Interviewer: What surface of the target does this antibody cover?

Designer: The target is a CHC2-type zinc finger domain-containing protein from Paraburkholderia. The antibody's Fv covers a set of strands bearing aromatic side chains, along with neighbouring loops that carry several arginines. All the structures and binding effects we discuss are computed, not measured.

Interviewer: The target sequence is: MPSDIIAVVSQFVSLQQGLRAYWGRCPFHDERGMTHFSVNPATQRFYCFGCGRGGGVDDFLRYIEERGKQR

The starting design is: VH: QVQLVQSGAEVKKPGSSVKVSCKASGGTSRSIDASWVRQAPGQGLEWMGGIISSIGKVNYAQKFQGRVTITADESTSTAYMELSSLRSEDTAVYYCARYRPGVVALAFWGQGTLVTVSS VL: DIVMTQSPDSLAVSLGERATINCKSSQSIYLEELDENLLAWYQQKPGQPPKLLIYWADVRESGVPDRFSGSGSGTDFTLTISSLQAEDVAVYYCQQFTHKTRTFGQGTKVEIK

The predicted pose of the binder on its target:
């Protein structure tokens, strides 16, 4: 069964529950202070309003791996 | 409670430039996520552009591309908008506005800056 | 840039009656990732900055009276004032946030008939 996106993302991002989605700081870039990153448990997808990255759990993990290589 | 305070009214000659500032207080965010919106007398709101300072991303409305420059100084929590080659139709109130976290919309607005372009 | 078109340009409504304002986008503003339409509605009274009323097409901002509601999806959106009051005389604007150029509609002036 696919991993729950909230469970996976919460290992990397401090999420706060909003009205219809969870919110946090984007882990894919140096985002200071503002919560541009959202995860929707119903769609099992995320989106960052800052950098425009979005997708499912597999995309999330891929972007995390890419960030680690660019350090 | 975020408060946005803009620089004061300006009177400019055609062909010159204007730079309007917008300082935020009361927030905890270092990133400046601001939009600039203008409104000519008796006219509607016109989005000029916006910035996300933490990632250096700036987007401009096509109408203003090439004449507007939006910048930010995170150390002073201040956003700037510079409009060049001013014409009389650039006479307007210029607003800065910012997101409220978790809401994808402009929840915080400055008081507006009147820029008058007259010969 | 996405064009946001409001209708009508102006609207006269009797006190206590319903006011309906439409906003149409030139492209879909549905964001699949979040299952949301990123449309906001603003109220602007003379001499004041705009005030946020509705975000995500249908979510009322805190402190906004229940008579204001938003609806719609894709390209067609509506702001409804169920029982117009004197303080609702204003110009109303829609704005989309799905595309990176965050365009406004041209505005709809609401007056008492």
């Amino acid at each position: 069964m696919p991993s729950d996106i909230i469970a996976v993302v919460s290992q990397f991002v401090s999420l706060q529950q909003g009205l219809r989605a969870y919110w946090g700081r984007c882990p894919f870039h140096d985002e200071r202070g503002m919560t541009h990153f959202s995860v929707n448990p119903a769609t099992q997808r995320f989106y960052c309003f800052g950098c425009g990255r979005g997708g499912g759990v597999d995309d999330f993990l891929r972007y995390i791996e890419e960030r680690g290589k660019q350090r | 409670q975020v408060q946005l305070v803009q620089s004061g009214a300006e009177v400019k000659k055609p062909g010159s430039s204007v730079k309007v500032s917008c300082k935020a207080s009361g927030g905890t965010s270092r990133s400046i996520d601001a939009s600039w919106v203008r409104q000519a007398p008796g006219q509607g709101l016109e989005w000029m552009g916006g910035i996300i300072s933490s990632i250096g991303k700036v987007n401009y409305a096509q109408k203003f591309q090439g004449r507007v420059t939006i910048t930010a100084d995170e150390s002073t929590s201040t956003a700037y908008m510079e409009l060049s080659s001013l014409r009389s139709e650039d006479t307007a109130v210029y607003y800065c506005a910012r997101y409220r976290p978790g809401v994808v919309a402009l929840a915080f607005w400055g008081q507006g800056t009147l820029v008058t372009v007259s010969s | 840039d996405i064009v946001m078109t409001q209708s009508p340009d102006s609207l006269a409504v009797s006190l206590g009656e319903r006011a309906t304002i439409n906003c149409k986008s030139s492209q879909s503003i549905y964001l699949e990732e979040l299952d949301e339409n990123l449309l906001a509605w603003y109220q602007q009274k003379p001499g004041q900055p705009p005030k946020l009323l509705i975000y995500w097409a249908d979510v009322r901002e805190s402190g906004v009276p229940d008579r204001f509601s938003g609806s719609g999806s894709g390209t067609d959106f509506t702001l409804t004032i169920s029982s117009l009051q004197a303080e609702d005389v204003a110009v109303y604007y829609c704005q989309q946030f799905t595309h990176k150029t965050r365009t406004f509609g041209q505005g709809t002036k609401v007056e008492i008939k």

How do we refer to positions?

Designer: HC is the heavy chain and LC the light chain, each numbered sequentially. Residues without either label are the target's. Each variant is built on and compared with the reference, the best design so far.

Interviewer: If HC S54M were the only difference from the reference, would binding remain the same?

Designer: No, it is predicted to fall sharply. The serine, in CDR-H2, just grazes target D30, E31 and R32. Methionine may be too bulky beside that charged loop, but the variant yields no reliable model of the complex to check.

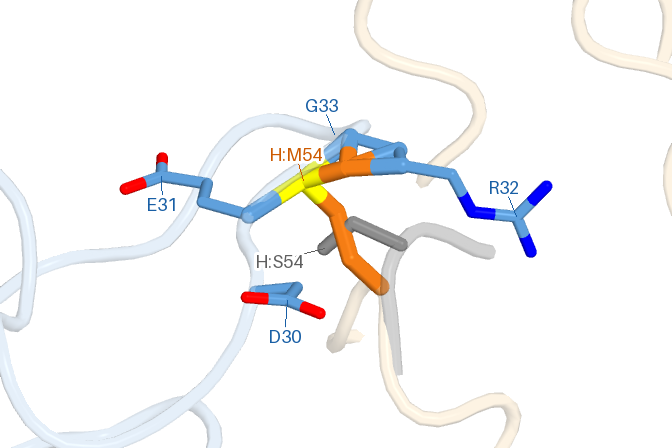
HC S54M beside target D30, E31, R32 and G33, with the old side chain gray, the new one orange and target residues blue. In every panel, a dashed line is a polar contact in that particular model; some don't hold up in repeat predictions, and the text doesn't count them.

Interviewer: Is the LC L31P variant worth pursuing for binding?

Designer: No, it is predicted to bind worse. This CDR-L1 leucine rests against target Y47 and F49. Proline offers less reach and constrains the backbone, either of which could disturb that fit, though the variant's placement is uncertain.

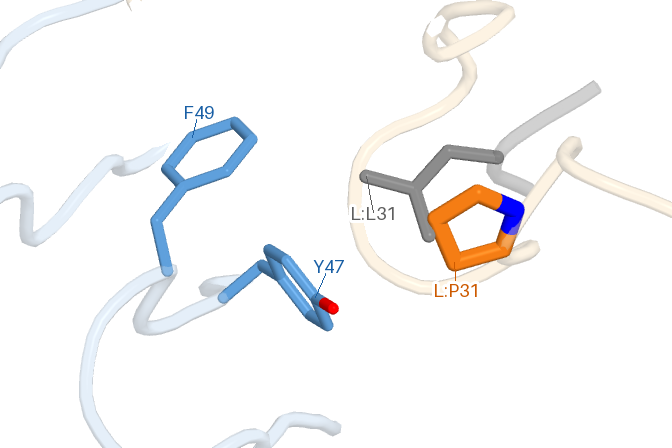
LC L31P with target Y47 and F49.

Interviewer: Is LC L31D an improvement over the reference?

Designer: No, it's a large predicted step backward, again without a trustworthy complex. Aspartate would put a charge against those two aromatic rings. Both mutations suggest that the site needs leucine's hydrophobic bulk.

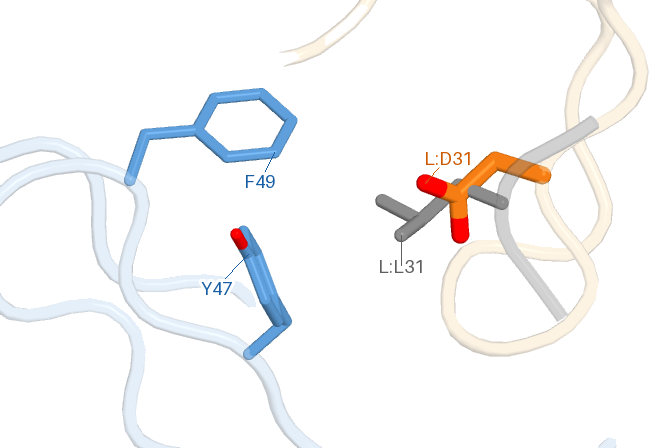
LC L31D with target Y47 and F49.

Interviewer: Would you expect HC G102Y to help the binder engage the target?

Designer: Yes, it should help. The CDR-H3 glycine hardly reaches target W23 and T35. Tyrosine lies against both and against Q16, to which it also hydrogen-bonds. A ring with a polar tip seems to suit this partly aromatic, partly polar patch. This variant becomes the reference.

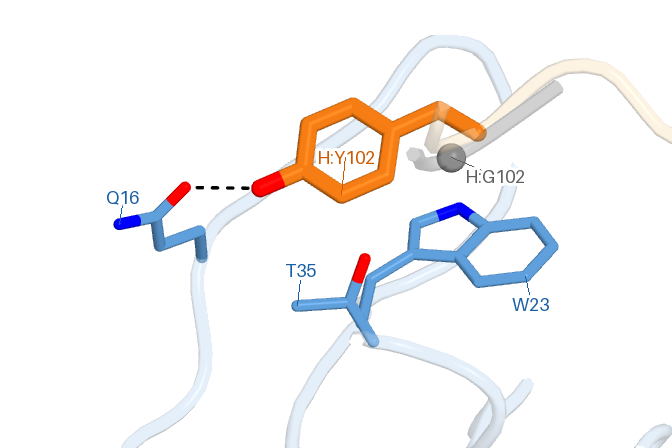
HC G102Y with target Q16, W23 and T35.

Interviewer: With HC S29K as the only change, would binding stay the same?

Designer: Yes, the prediction is about the same. In CDR-H1, serine touches target M34, whereas lysine finds no lasting partner. HC R30 picks up a contact with target G33, which may compensate. The reference keeps serine.

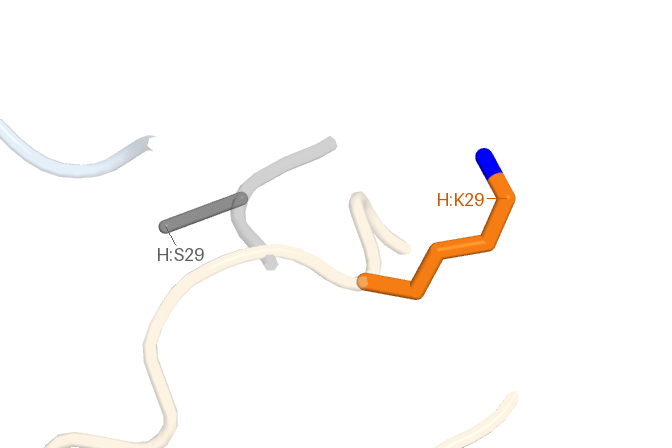
HC S29K, with the old binder laid onto the new pose and no target residue close enough to draw.

Interviewer: Is HC R30D worth pursuing?

Designer: Yes, it is predicted to bind better, and it carries forward. The arginine only brushes target R32, and the aspartate only brushes R32 and G33, so contacts explain little. Replacing a positive charge with a negative one near a target arginine is a plausible reason.

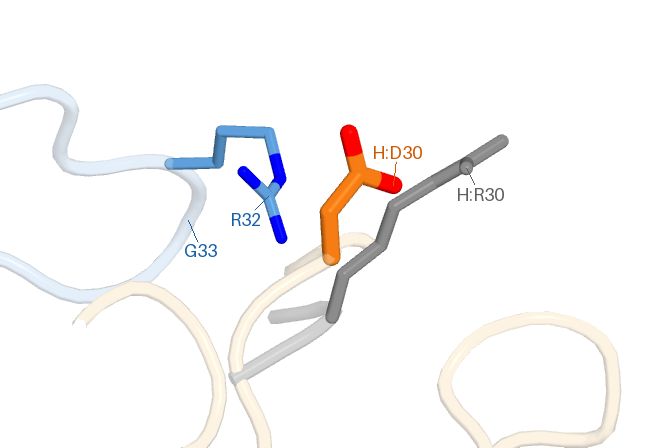
HC R30D with target R32 and G33.

Interviewer: Does HC Y99R improve on the reference?

Designer: Yes, it's a predicted improvement and the new reference. This CDR-H3 tyrosine scarcely meets target M34, while arginine hydrogen-bonds to H36 and the backbone of T35. Its long, flexible donor side chain probably reaches partners that tyrosine cannot. Elsewhere, LC W56 and LC H99 gain contact with target F49, and LC E33 with G54. HC D33 loses its packing with target M34, as does LC W56 with R20.

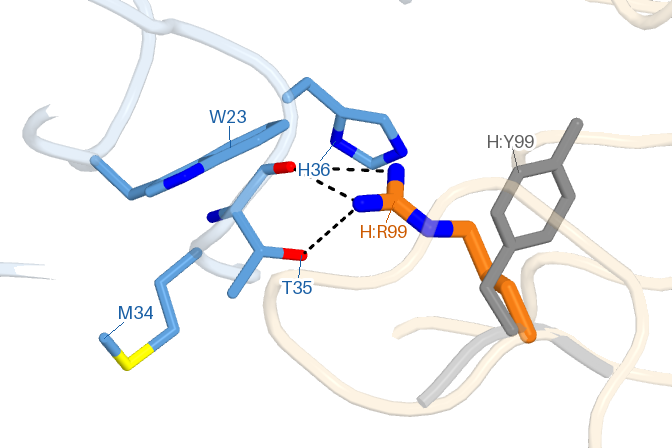
HC Y99R with target W23, M34, T35 and H36.

Interviewer: Would you expect LC L31P and LC L34F together to help engagement?

Designer: No, they should hinder it greatly. Both leucines lie against target Y47 and F49, and LC L34 also meets S38 and makes a backbone hydrogen bond to N40. The variant has no dependable binding pose. Proline is already unfavorable alone, so we can't tell what phenylalanine contributes.

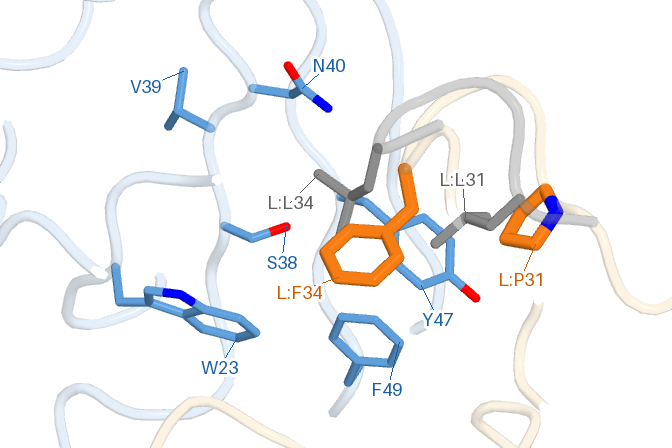
LC L31P and LC L34F with target W23, S38, V39, N40, Y47 and F49.

Interviewer: If only LC E33V changed, would binding hold steady?

Designer: No, it is predicted to drop steeply. The CDR-L1 glutamate forms a salt bridge with target R45 and lies along R45, F46, Y47 and G54. Valine retains the backbone hydrogen bond to T43 and the packing with R45 and Y47, but loses the rest. HC R99 also loses its bond to target H36. Both charge and length appear to matter.

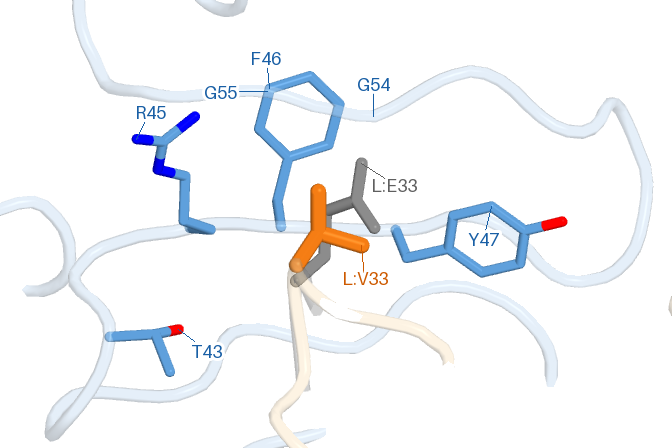
LC E33V with target T43, R45, F46, Y47, G54 and G55.

Interviewer: Is HC D33N worth taking further?

Designer: No, its predicted binding is much worse. Either side chain at this CDR-H1 position hydrogen-bonds to target H36, but the losses come elsewhere: HC R99 with target H36, HC V104 with W23, and LC E33 with G54. Perhaps the negative charge helps position HC R99, which a neutral amide would do less well.

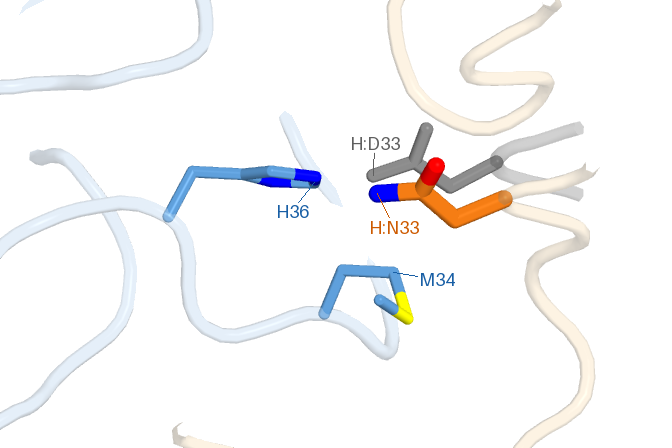
HC D33N with target M34 and H36.

Interviewer: Is LC W56Y an improvement for binding?

Designer: No, it's predicted to be on par. The CDR-L2 tryptophan sits against target W23 and F49, while the smaller tyrosine only skims those and R20. Close packing here seems dispensable, at least with an aromatic replacement. Tryptophan stays.

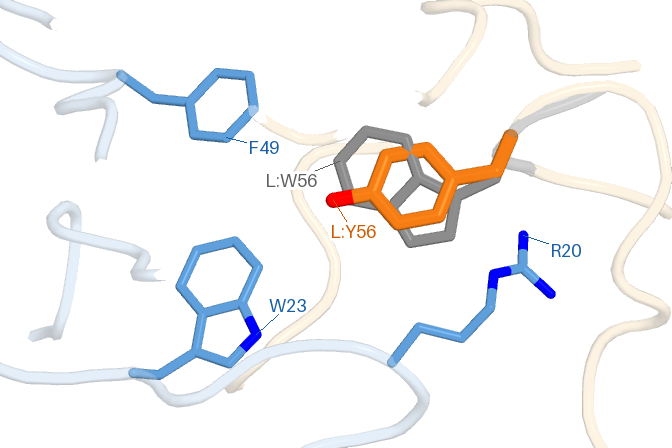
LC W56Y with target R20, W23 and F49.

Interviewer: Should HC S53M with LC L34I help the binder engage?

Designer: No, the pair is expected to hinder it badly. In CDR-H2, serine's faint contact with target R32 gives way to a methionine with no consistent partner. Isoleucine keeps the backbone bond to target N40 and the contact with F49 but loses S38 and Y47, and LC E33 loses F46. Its branching near the backbone may fit poorly, though neither mutation is isolated.

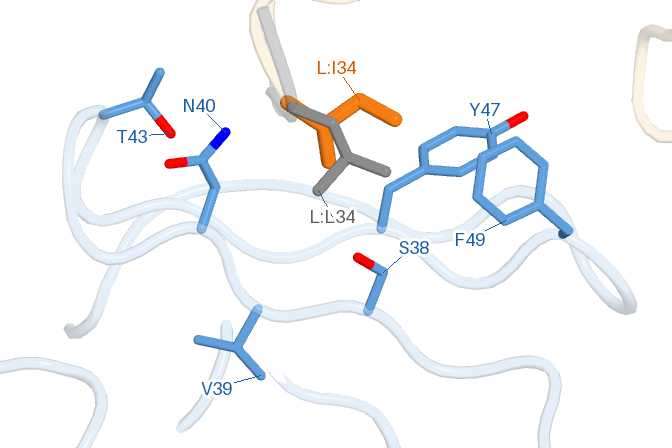
LC L34I with target S38, V39, N40, T43, Y47 and F49.

Interviewer: If HC D33E and HC S54G were the only differences, would binding remain the same?

Designer: No, it is predicted to increase, and both enter the reference. Glutamate preserves the charge and the hydrogen bond to target H36, and it also reaches M34. Glycine gives up serine's packing with target E31, merely skirting that loop. HC K57 gains a hydrogen bond to the backbone of target F49 and LC E32 a salt bridge with R45, while HC V104 loses W23. Extra reach and a more flexible CDR-H2 might both help, but we can't divide the credit.

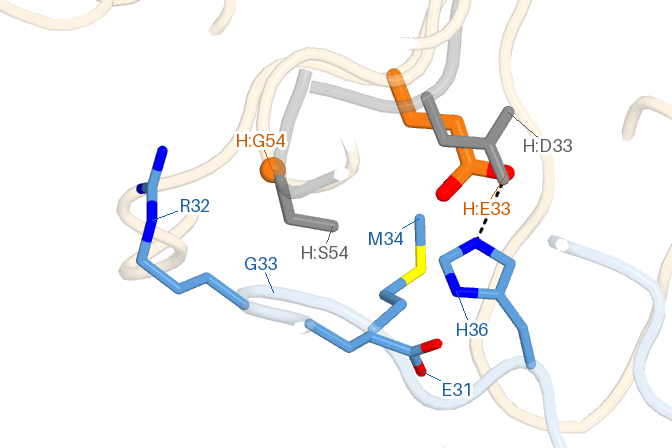
HC D33E and HC S54G with target E31, R32, G33, M34 and H36.

Interviewer: Is the HC P101K variant worth pursuing?

Designer: Not for binding, which is essentially unchanged in the prediction. The CDR-H3 proline rests on target M34, and lysine only glances off it. That contact seems to contribute little, and the reference keeps proline.

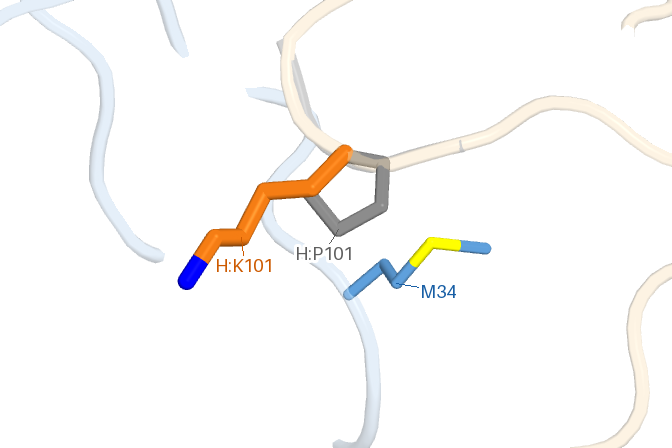
HC P101K with target M34.

Interviewer: Is HC R99W a step up from the reference?

Designer: No, it's a big predicted step backward. Arginine lies against target M34 and hydrogen-bonds to H36 and the T35 backbone. Tryptophan instead leans on H36 and F49 without those bonds. The salt bridges from HC D30 to target R32 and from LC E32 to R45 disappear, as does the bond from HC K57 to the F49 backbone. As with tyrosine, a ring seems a poor substitute for arginine's hydrogen bonding.

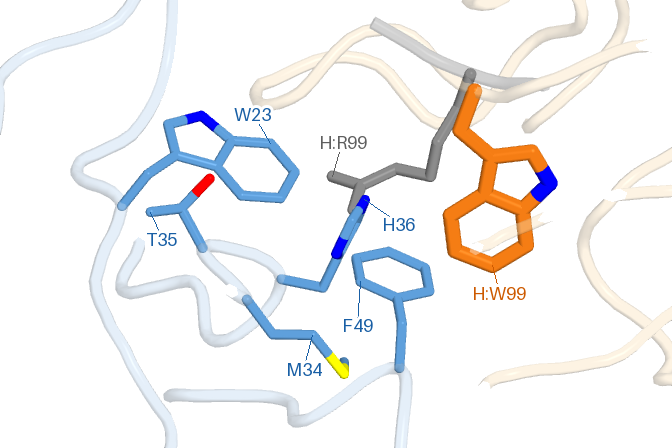
HC R99W with target W23, M34, T35, H36 and F49.

Interviewer: Would you expect HC E33Y to help?

Designer: No, it should weaken engagement considerably. Tyrosine touches target H36 but loses glutamate's hydrogen bond to it and its contact with M34. The same HC D30, HC K57 and LC E32 interactions vanish. Taken with asparagine, this suggests that the position needs an acid.

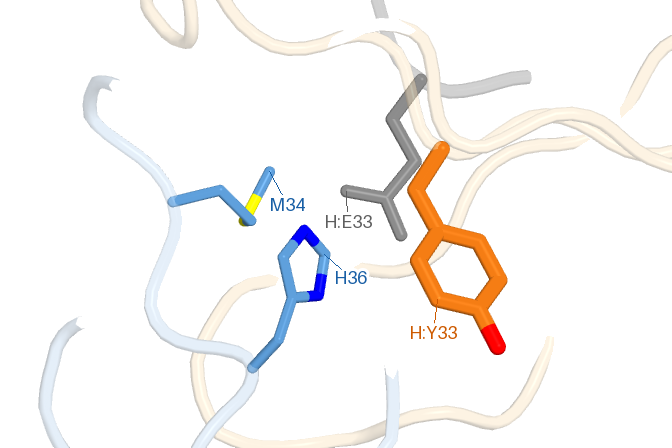
HC E33Y with target M34 and H36.

Interviewer: With HC Y102G alone, would binding stay the same?

Designer: No, it is predicted to decrease greatly. Restoring glycine removes the hydrogen bond to target Q16 and nearly all contact with W23, and LC E32 loses its salt bridge with R45. The tyrosine evidently still matters in this altered setting, so it stays.

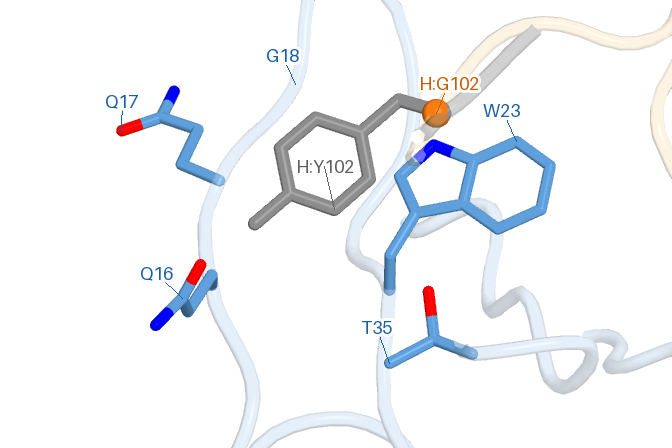
HC Y102G with target Q16, Q17, G18, W23 and T35.

Interviewer: Which design comes out best overall?

Designer: The one carrying HC R30D, D33E, S54G, Y99R and G102Y, with the LC unchanged. It is predicted to bind far better than the start, with a confidently modelled interface.

Its sequence is: VH: QVQLVQSGAEVKKPGSSVKVSCKASGGTSDSIEASWVRQAPGQGLEWMGGIISGIGKVNYAQKFQGRVTITADESTSTAYMELSSLRSEDTAVYYCARRRPYVVALAFWGQGTLVTVSS VL: DIVMTQSPDSLAVSLGERATINCKSSQSIYLEELDENLLAWYQQKPGQPPKLLIYWADVRESGVPDRFSGSGSGTDFTLTISSLQAEDVAVYYCQQFTHKTRTFGQGTKVEIK

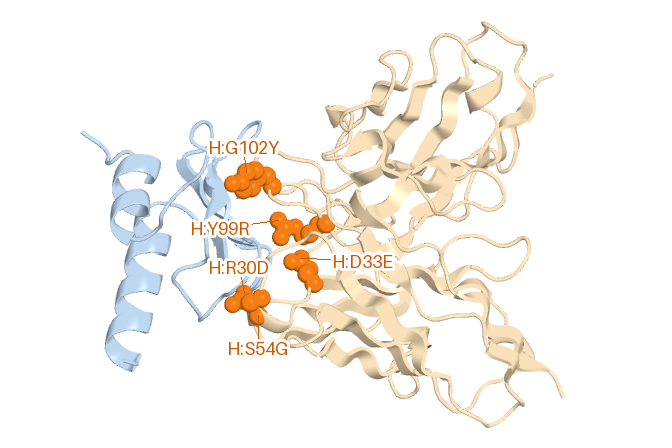
The whole final complex, with the target pale blue, the binder pale orange and side chains that differ from the start as orange spheres.

Interviewer: So what does this target want from a binder?

Designer: The predictions favor polar partners around target T35 and H36: arginine at HC 99 and an acid at HC 33. They favor tyrosine at HC 102, against target W23 and Q16, and acids facing the target's arginines, notably HC D30 at R32 and LC E33 at R45. Target Y47 and F49 suit leucine at LC 31 and probably at LC 34, which changes only in paired mutations. HC 54 seems best kept small.

They disfavor neutralizing either chain's position 33, placing rings at HC 33 or HC 99, shrinking HC 102 to glycine, and putting proline or aspartate at LC 31. HC 29, HC 101 and LC 56 each tolerate the one replacement tried, with no predicted gain in binding.